The target is the hydrogenase maturation factor HypA from the Terrabacteria group.

Target sequence: MHELSVASDLLELVQAELKGQEVQVESIHLKLGVLAGVVKEALEFSFEVVTQRTELAGAKLLIEDVPLGIYCLNCKAEKVLEGVQSLRCPECGQLSGDIRQGKELELVTLAVRDLERQEVYG

Starting nanobody, numbered sequentially along the chain: QVQLVESGGGLVQAGDSLRLSCAASGLTSSIKSMGWFRQAPGREREFVASINRGGTSTYGTDSVKGRFAISRDNAKNTMYLQMNSLKPEDTAVYYCAAIVTDSSGLPDSYWGQGTQVTVSS

The two are predicted to dock like this:
């Protein structure tokens, strides 16, 4: 579990997405699955640490939690689970190893504001 | 500007305890939250724990949770990491980090230089 490394990778990803654009990032929307192995608050702290001296300083990290979801072969349907302690279908009780959500670590969107007075300086 | 200095590291045996300190100096009123990271040889630096100004703490992994306790003495501008039941896998350089509310004057003071903790079996 490496929240600092995840934060650094996210910083690099956002910088690559905005390469050459003169914008200020206001917020970053990230999906974080319950099984991603990342503690939300630790990631928030680590992100603030790595961004303080970059153009992303002050950007808000908006984390959307994604619960564990399985496919139940017996019900032929996806099921969202409350917690991570069991992989049993909440409707029929059948155990499933077919995880369909809950492992996400995914950049969804960026909200940006233009920097009218800055030019690309390369 | 804020400067961070870690202390309290050392060589100990498995099962021992250590208390690390991170003393903050300079414009310490700008510090919003503080935290500990560690880096073992050949590994990436990893989050251990953080604490905000109000005393709310966060821990990174289940293996340190319950054994380590982060605390903060606002009067001394010092953060502590109490490490109990130490294991050889806790061997690392421990780094203090801080998040500030005003970054314009503090680019050089977000990390300490580290303190070595070595746990022998």
């Amino acid at each position: 579990m490496h929240e600092l490394s995840v934060a650094s990778d996210l910083l690099e990803l956002v910088q690559a997405e905005l390469k050459g654009q003169e914008v200020q990032v206001e917020s970053i929307h990230l999906k974080l699955g319950v099984l991603a192995g990342v503690v939300k608050e630790a990631l928030e702290f680590s992100f603030e640490v790595v961004t303080q001296r970059t153009e992303l300083a002050g950007a808000k990290l908006l984390i959307e939690d994604v619960p564990l979801g399985i496919y139940c072969l017996n019900c032929k349907a996806e099921k969202v689970l409350e917690g991570v302690q069991s992989l049993r279908c909440p409707e029929c009780g059948q155990l499933s190893g077919d995880i369909r959500q809950g492992k996400e670590l995914e950049l969804v969107t960026l909200a940006v504001r233009d920097l009218e007075r800055q030019e690309v300086y390369g | 500007q804020v400067q961070l200095v870690e202390s309290g590291g050392g060589l100990v045996q498995a099962g021992d305890s250590l208390r690390l300190s991170c003393a903050a100096s300079g414009l310490t009123s700008s510090i919003k939250s503080m935290g500990w990271f560690r880096q073992a040889p050949g590994r990436e630096r990893e989050f251990v724990a953080s604490i905000n100004r109000g005393g709310t703490s966060t821990y990174g992994t289940d293996s340190v949770k319950g054994r380590f306790a982060i605390s903060r003495d606002n009067a001394k501008n010092t953060m502590y990491l109490q490490m109990n039941s130490l294991k050889p896998e806790d061997t690392a350089v421990y780094y203090c980090a801080a998040i500030v509310t005003d970054s314009s004057g503090l680019p050089d003071s977000y990390w300490g230089q580290g303190t070595q903790v070595t746990v022998s079996s």

All structures and effects described here are computed, and none has been measured.

The first trial applies p.Thr58Ser, p.Tyr59Gly, p.Ile99Leu and p.Ser103Asn to the starting nanobody, the initial template. Thr58 rests against target Glu41, Tyr59 grazes target Val39, Ile99 meets target Phe45, Glu48 and Val49, and Ser103 has no stable partner. These mutations are predicted to strongly disfavor binding. No reliable complex emerges, and the loss cannot be assigned to any one of them.

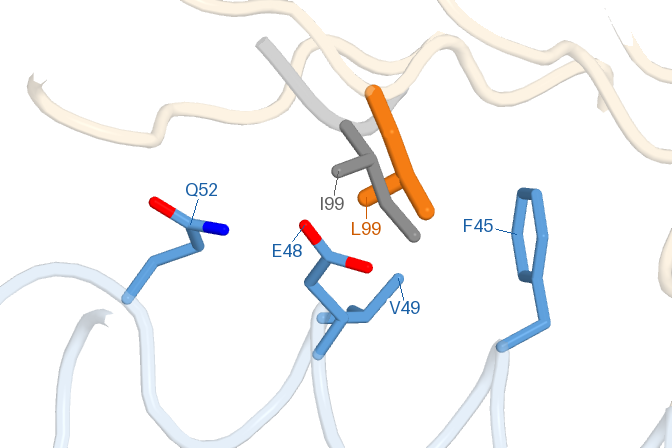
Close-up of p.Ile99Leu with target Phe45, Glu48, Val49 and Gln52, showing the old side chain in gray, the new one in orange and target residues in blue. These views use one predicted model apiece and draw its polar contacts as dashes; some don't hold up in repeat predictions, and the text doesn't count them.

Trial 2 makes p.Pro107Thr in CDR3, where the proline has no lasting target contact. The variant is predicted to bind more strongly and becomes the template. Thr107 hydrogen-bonds to target Gln52, which proline's side chain cannot do. This bond may contribute, as may the release of proline's constraint on the loop.

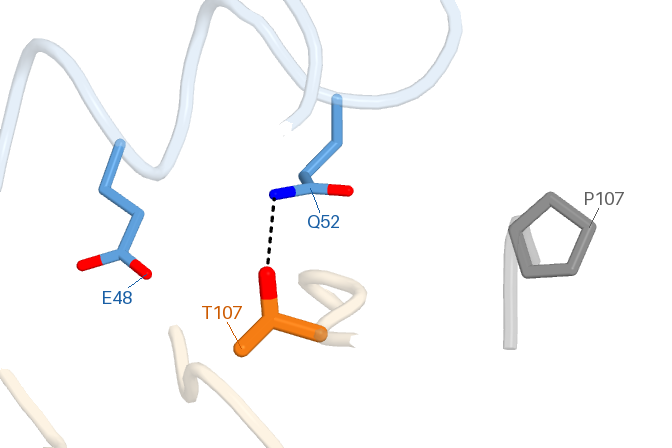
p.Pro107Thr near target Glu48 and Gln52, with the old binder overlaid on the new pose.

Trial 3 combines p.Lys32Glu, p.Ser33Ala, p.Gly54Asp and p.Ile99Phe. Lys32 forms a salt bridge with target Glu48, Ser33 and Ile99 both touch target Phe45, and Gly54 makes no steady contact. The calculations suggest that the set greatly weakens binding. The variant has no dependable placement. Repulsion between Glu32 and target Glu48 is a plausible cause, as is crowding by Phe99.

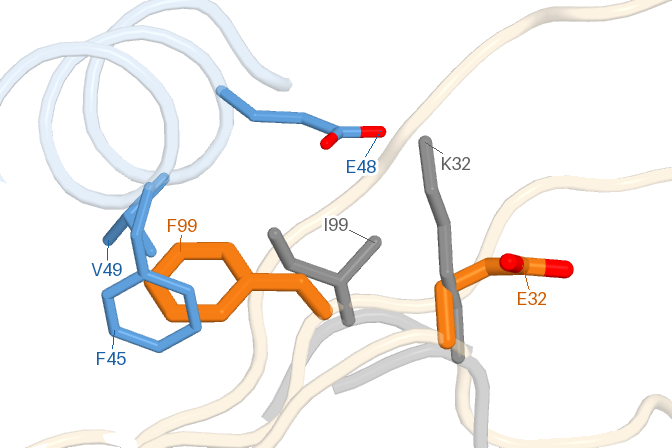
p.Ile99Phe and p.Lys32Glu overlaid on the earlier pose, with target Phe45, Glu48 and Val49.

Trial 4 pairs p.Gly35Thr with p.Thr58Val. Gly35 lies at the edge of target Phe45, and Thr58 now contacts target Glu41 and Ala42. This binder is a much weaker predicted hit than the template, and its position on the target is unresolved. Threonine may not fit the space left by glycine, or valine may miss the hydroxyl it replaces.

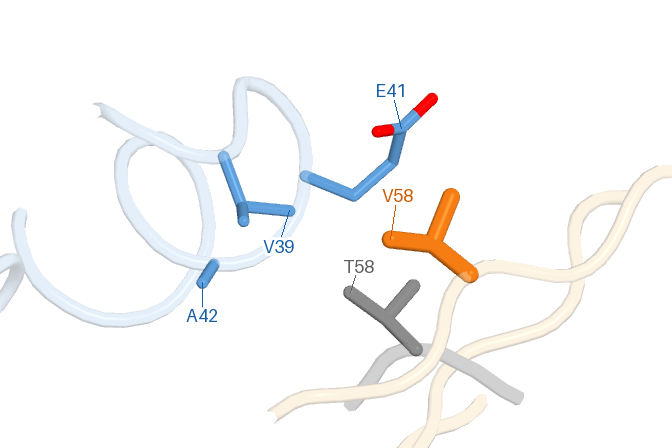
p.Thr58Val with target Val39, Glu41 and Ala42.

Trial 5 introduces p.Ser33Asp, p.Ser50Ala, p.Thr58Val and p.Ser109Thr. Ser33 and Ser50 flank target Phe45, and Thr58 meets target Glu41 and Ala42. Ser109 sits against target Val49 and Gln52 and hydrogen-bonds to the Val49 backbone. The variant is expected to fall far short of the template. No convincing complex forms, perhaps because a charge arrives beside an aromatic ring while three other contact residues are disturbed.

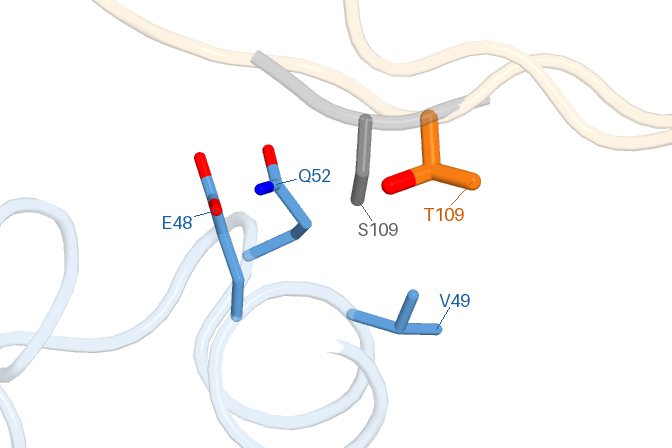
p.Ser109Thr with target Glu48, Val49 and Gln52.

Trial 6 makes p.Ser57Pro in CDR2 and p.Ser104Tyr in CDR3, replacing two serines without stable target contacts. Carrying both, the binder is improved in predicted binding and becomes the template. Neither new residue engages the target steadily, and framework Glu46 loses its contact with target His2. The contacts do not explain the gain, although proline might stiffen CDR2.

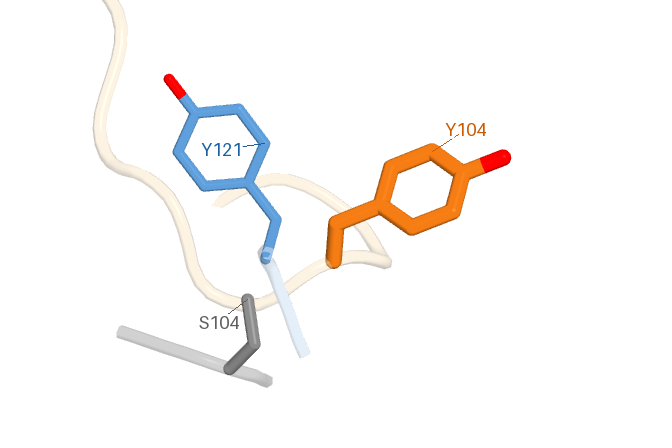
p.Ser104Tyr and target Tyr121, with the old binder overlaid on the new pose.

Trial 7 combines p.Ser103Tyr with the reversions p.Pro57Ser, p.Tyr104Ser and p.Thr107Pro. Of the replaced residues, only Thr107 holds the target, through Gln52. The combination is computed to disfavor binding. Tyr103 only brushes target Gln52 and Pro107 target Arg53, while Ser109 loses its packing against target Val49. Undoing the earlier gains is the simplest explanation.

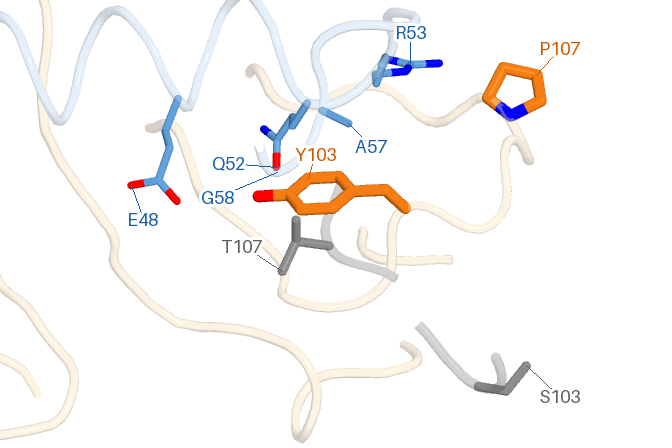
p.Thr107Pro and p.Ser103Tyr near target Glu48, Gln52 and Arg53, with the old binder overlaid on the new pose.

Trial 8 applies p.Ser33Glu, p.Ser50Asp, p.Ala97Leu and p.Leu106Val. Both serines contact target Phe45, Ala97 touches it lightly, and Leu106 has no regular partner. All told, the variant is predicted to bind far more weakly. It adopts a different pose, in which both acids pair with target Arg88, Leu97 meets target Leu95 and Gly97, and Val106 skims target Leu35 to Gly37. Added charge and bulk probably make the original site around Phe45 untenable.

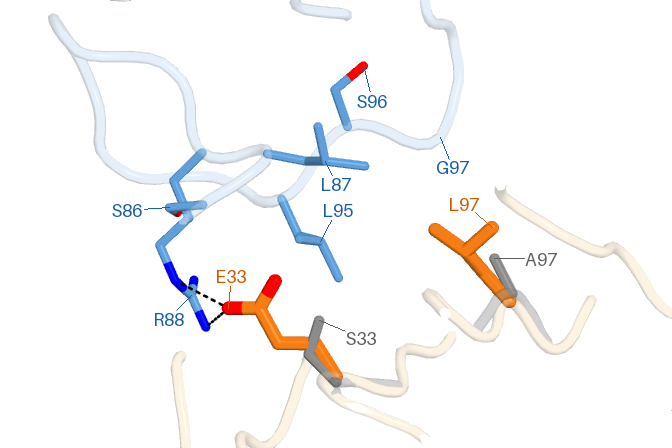
p.Ala97Leu and p.Ser33Glu near target Arg88, Leu95 and Gly97, with the old binder overlaid on the new pose.

Trial 9 pairs p.Gly35Ser with p.Tyr59Glu, at positions in marginal contact with target Phe45 and Val39, respectively. The model indicates that the pair weakens binding substantially. Ser35 and Ala97 now press on target Phe45, and Ser109 gains hydrogen bonds to target Gln52. However, Phe47 and Ser50 lose Phe45, and Thr58 loses target Ala42. A side chain at 35 may push the ring out of its seat, although Glu59, still just touching Val39, could share responsibility.

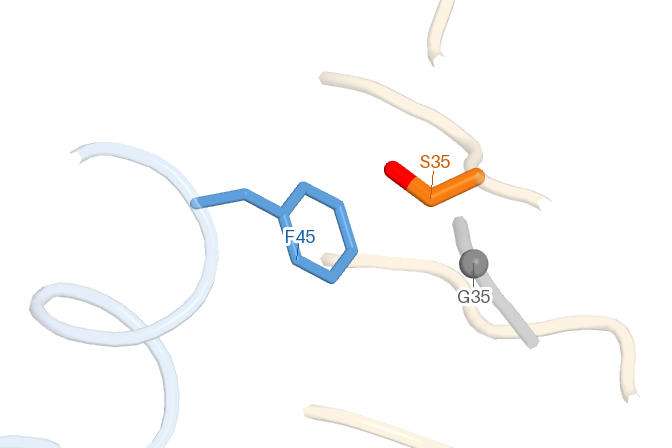
p.Gly35Ser with target Phe45.

Trial 10 introduces p.Ser50Arg and p.Tyr110Leu. Ser50 borders target Phe45, and Tyr110 grazes target Arg53. The result is a weaker predicted hit than the template. Both new residues keep those contacts, but Thr58 loses target Ala42, suggesting that the long arginine may shift CDR2.

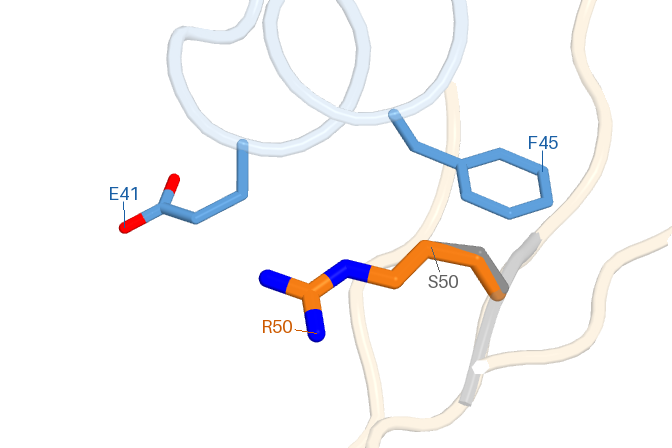
p.Ser50Arg with target Glu41 and Phe45.

Trial 11 tests p.Ser109Phe alone, replacing the serine that lies against target Val49 and Gln52. The variant is expected to bind far less well than the template and has no reliable docked position. Phenylalanine cannot supply the side-chain hydrogen bond to the Val49 backbone and is probably too large for so close an approach to the helix.

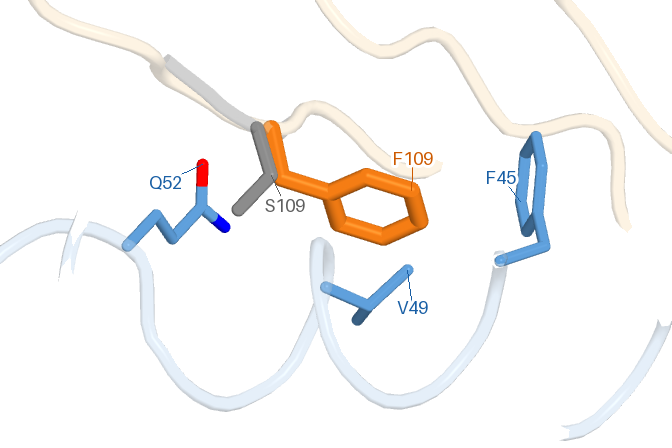
p.Ser109Phe with target Phe45, Val49 and Gln52.

Trial 12 combines p.Tyr59Lys, p.Tyr104His, p.Ser109Trp and p.Tyr110Arg. Ser109 bonds to target Val49, Tyr59 and Tyr110 lightly touch target Val39 and Arg53, and Tyr104 has no steady partner. With these mutations, predicted binding is severely impaired and no clear complex is obtained. Bulk at 109 may again suffice, and Arg110 could also repel target Arg53.

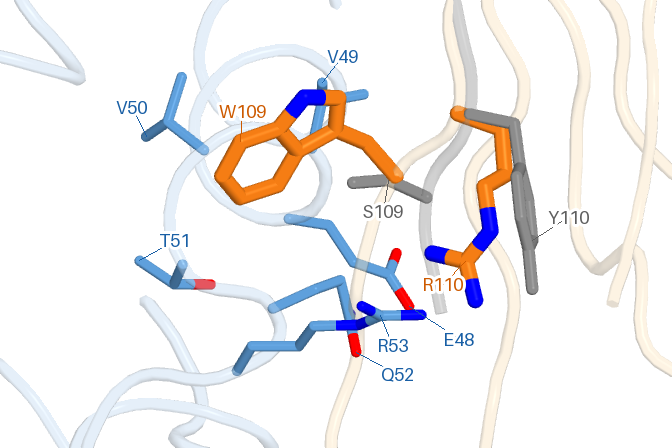
p.Ser109Trp and p.Tyr110Arg overlaid on the earlier pose, with target Val49, Gln52 and Arg53.

Trial 13 makes p.Ser33Thr, p.Ile99Leu, p.Asp108Asn and p.Tyr110Lys. Ser33 and Ile99 contact target Phe45, while Asp108 forms a salt bridge with target Arg53, which Tyr110 brushes. The set is predicted to be highly unfavorable for binding, and its placement is uncertain. Removing the acid and adding a lysine beside Arg53 probably spoils the charge match, though no mutation is isolated.

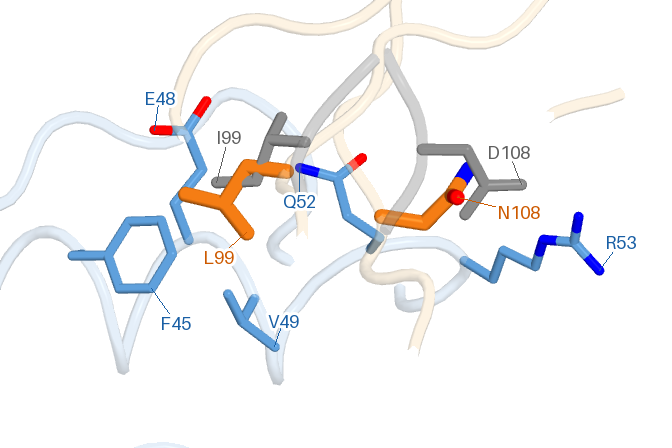
p.Ile99Leu and p.Asp108Asn overlaid on the earlier pose, with target Phe45, Val49 and Arg53.

Trial 14 pairs p.Leu106Ile with p.Thr107Pro. Leu106 has no stable contact, and Thr107 hydrogen-bonds to target Gln52. Overall, the variant is predicted to bind about as well as the template, which is retained. Pro107 merely grazes Gln52, Ile99 loses target Phe45, and Glu46 regains target His2. The Thr107 hydrogen bond thus appears dispensable in this background.

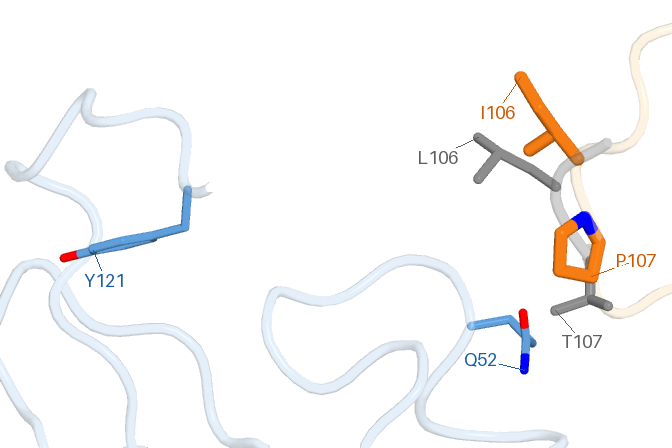
p.Thr107Pro and p.Leu106Ile with target Gln52 and Tyr121.

Trial 15 introduces p.Ser33Tyr and p.Ser109Val, replacing the serines against target Phe45 and Val49. The calculations point to a sharp weakening of binding, with no well-defined complex. Both sites probably lack room for larger side chains, and valine also removes the hydroxyl at 109.

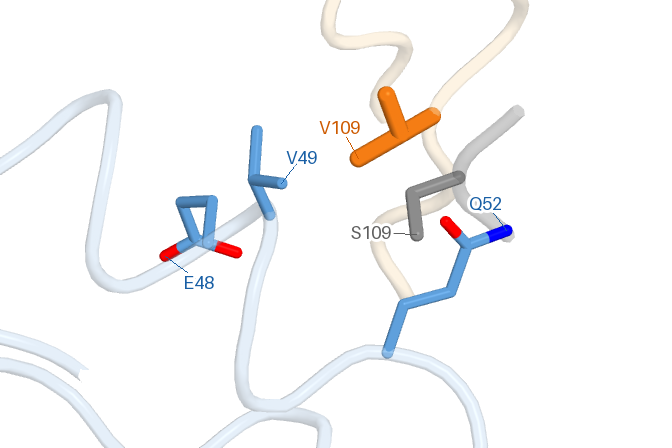
p.Ser109Val with target Glu48, Val49 and Gln52.

Trial 16 tests p.Tyr110Met alone, at the fringe of target Arg53. This binder is a comparable predicted hit, and the template stands. Methionine keeps the same faint contact, so the aromatic ring seems to contribute little.

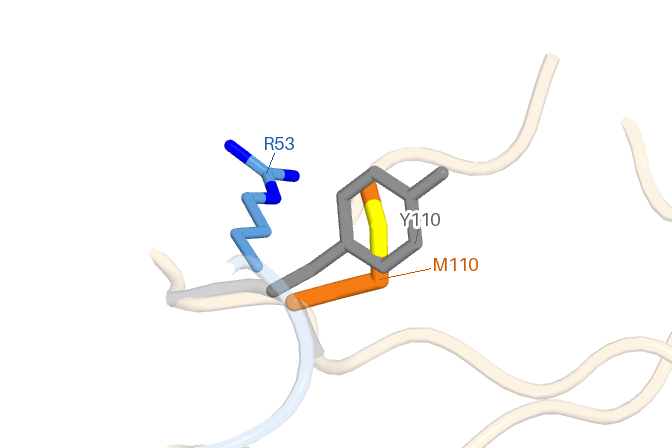
p.Tyr110Met with target Arg53.

Trial 17 combines p.Thr58Asn and p.Asp108Glu. Thr58 contacts target Glu41 and Ala42, and Asp108 pairs with target Arg53. The variant is expected to trail the template by a wide margin. Asn58 keeps only Glu41, and Glu108 loses the salt bridge, just skimming target Gln52 and Arg53. Glu46 again touches target His2. Since the charge is conserved, side-chain length and shape probably matter at one or both positions.

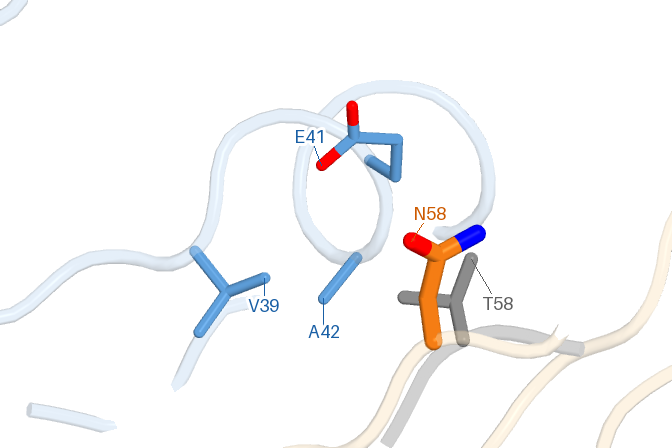
p.Thr58Asn with target Val39, Glu41 and Ala42.

Trial 18 applies p.Ser29Phe, p.Arg53Ser, p.Ile99Leu and p.Thr101Arg. Of the replaced binder residues, only Ile99 steadily contacts the target, at Phe45, Glu48 and Val49. Carrying these mutations, the binder is improved in predicted binding and becomes the template. Leu99 keeps all three contacts and adds target Gln52, while the other new residues make none that persist. Leucine may fit the helix better, but it is never tested alone. Its tolerance here suggests that the losses in trials 1 and 13 involve its companion mutations.

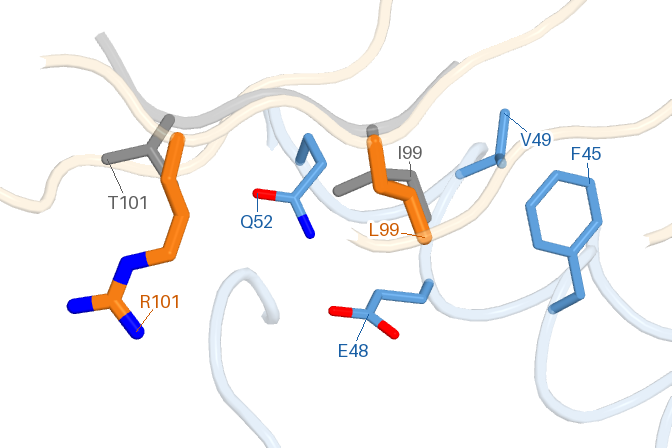
p.Ile99Leu and p.Thr101Arg with target Phe45, Glu48, Val49 and Gln52.

This variant is the best overall, with a confidently modelled interface and much stronger predicted binding than the start. It carries p.Ser29Phe, p.Arg53Ser, p.Ser57Pro, p.Ile99Leu, p.Thr101Arg, p.Ser104Tyr and p.Pro107Thr.

Final sequence: QVQLVESGGGLVQAGDSLRLSCAASGLTFSIKSMGWFRQAPGREREFVASINSGGTPTYGTDSVKGRFAISRDNAKNTMYLQMNSLKPEDTAVYYCAALVRDSYGLTDSYWGQGTQVTVSS

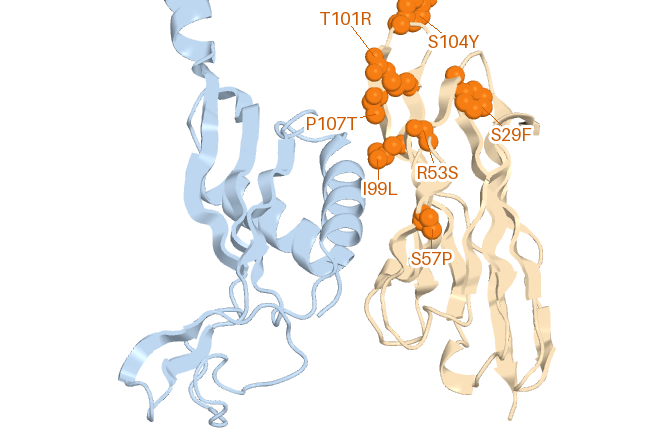
The final complex, with the target in pale blue, the binder in pale orange and side chains that differ from the start as orange spheres.

The predictions favor a binder that encloses target Phe45 with small residues at 33 and 50, aromatic Phe37 and Phe47, and an aliphatic residue at 99, leucine in the best design. Glycine at 35 appears to leave room for the ring. Framework Phe37 and Arg45 cover target Leu4, Trp111 covers target Val49, and Thr58 fits against target Glu41 and Ala42. The favored polar contacts are Lys32 with target Glu48, the short acid Asp108 with target Arg53, and the small hydroxyl of Ser109 with the target Val49 backbone.

The clearest change to avoid is bulk at binder position 109. Charged or large residues around target Phe45, replacement of Thr58 and disruption of either salt bridge also accompany predicted losses, though only in combined mutations. Position 110 tolerates methionine, and loop positions outside the steady contacts remain worth varying, since every predicted gain includes at least one of them.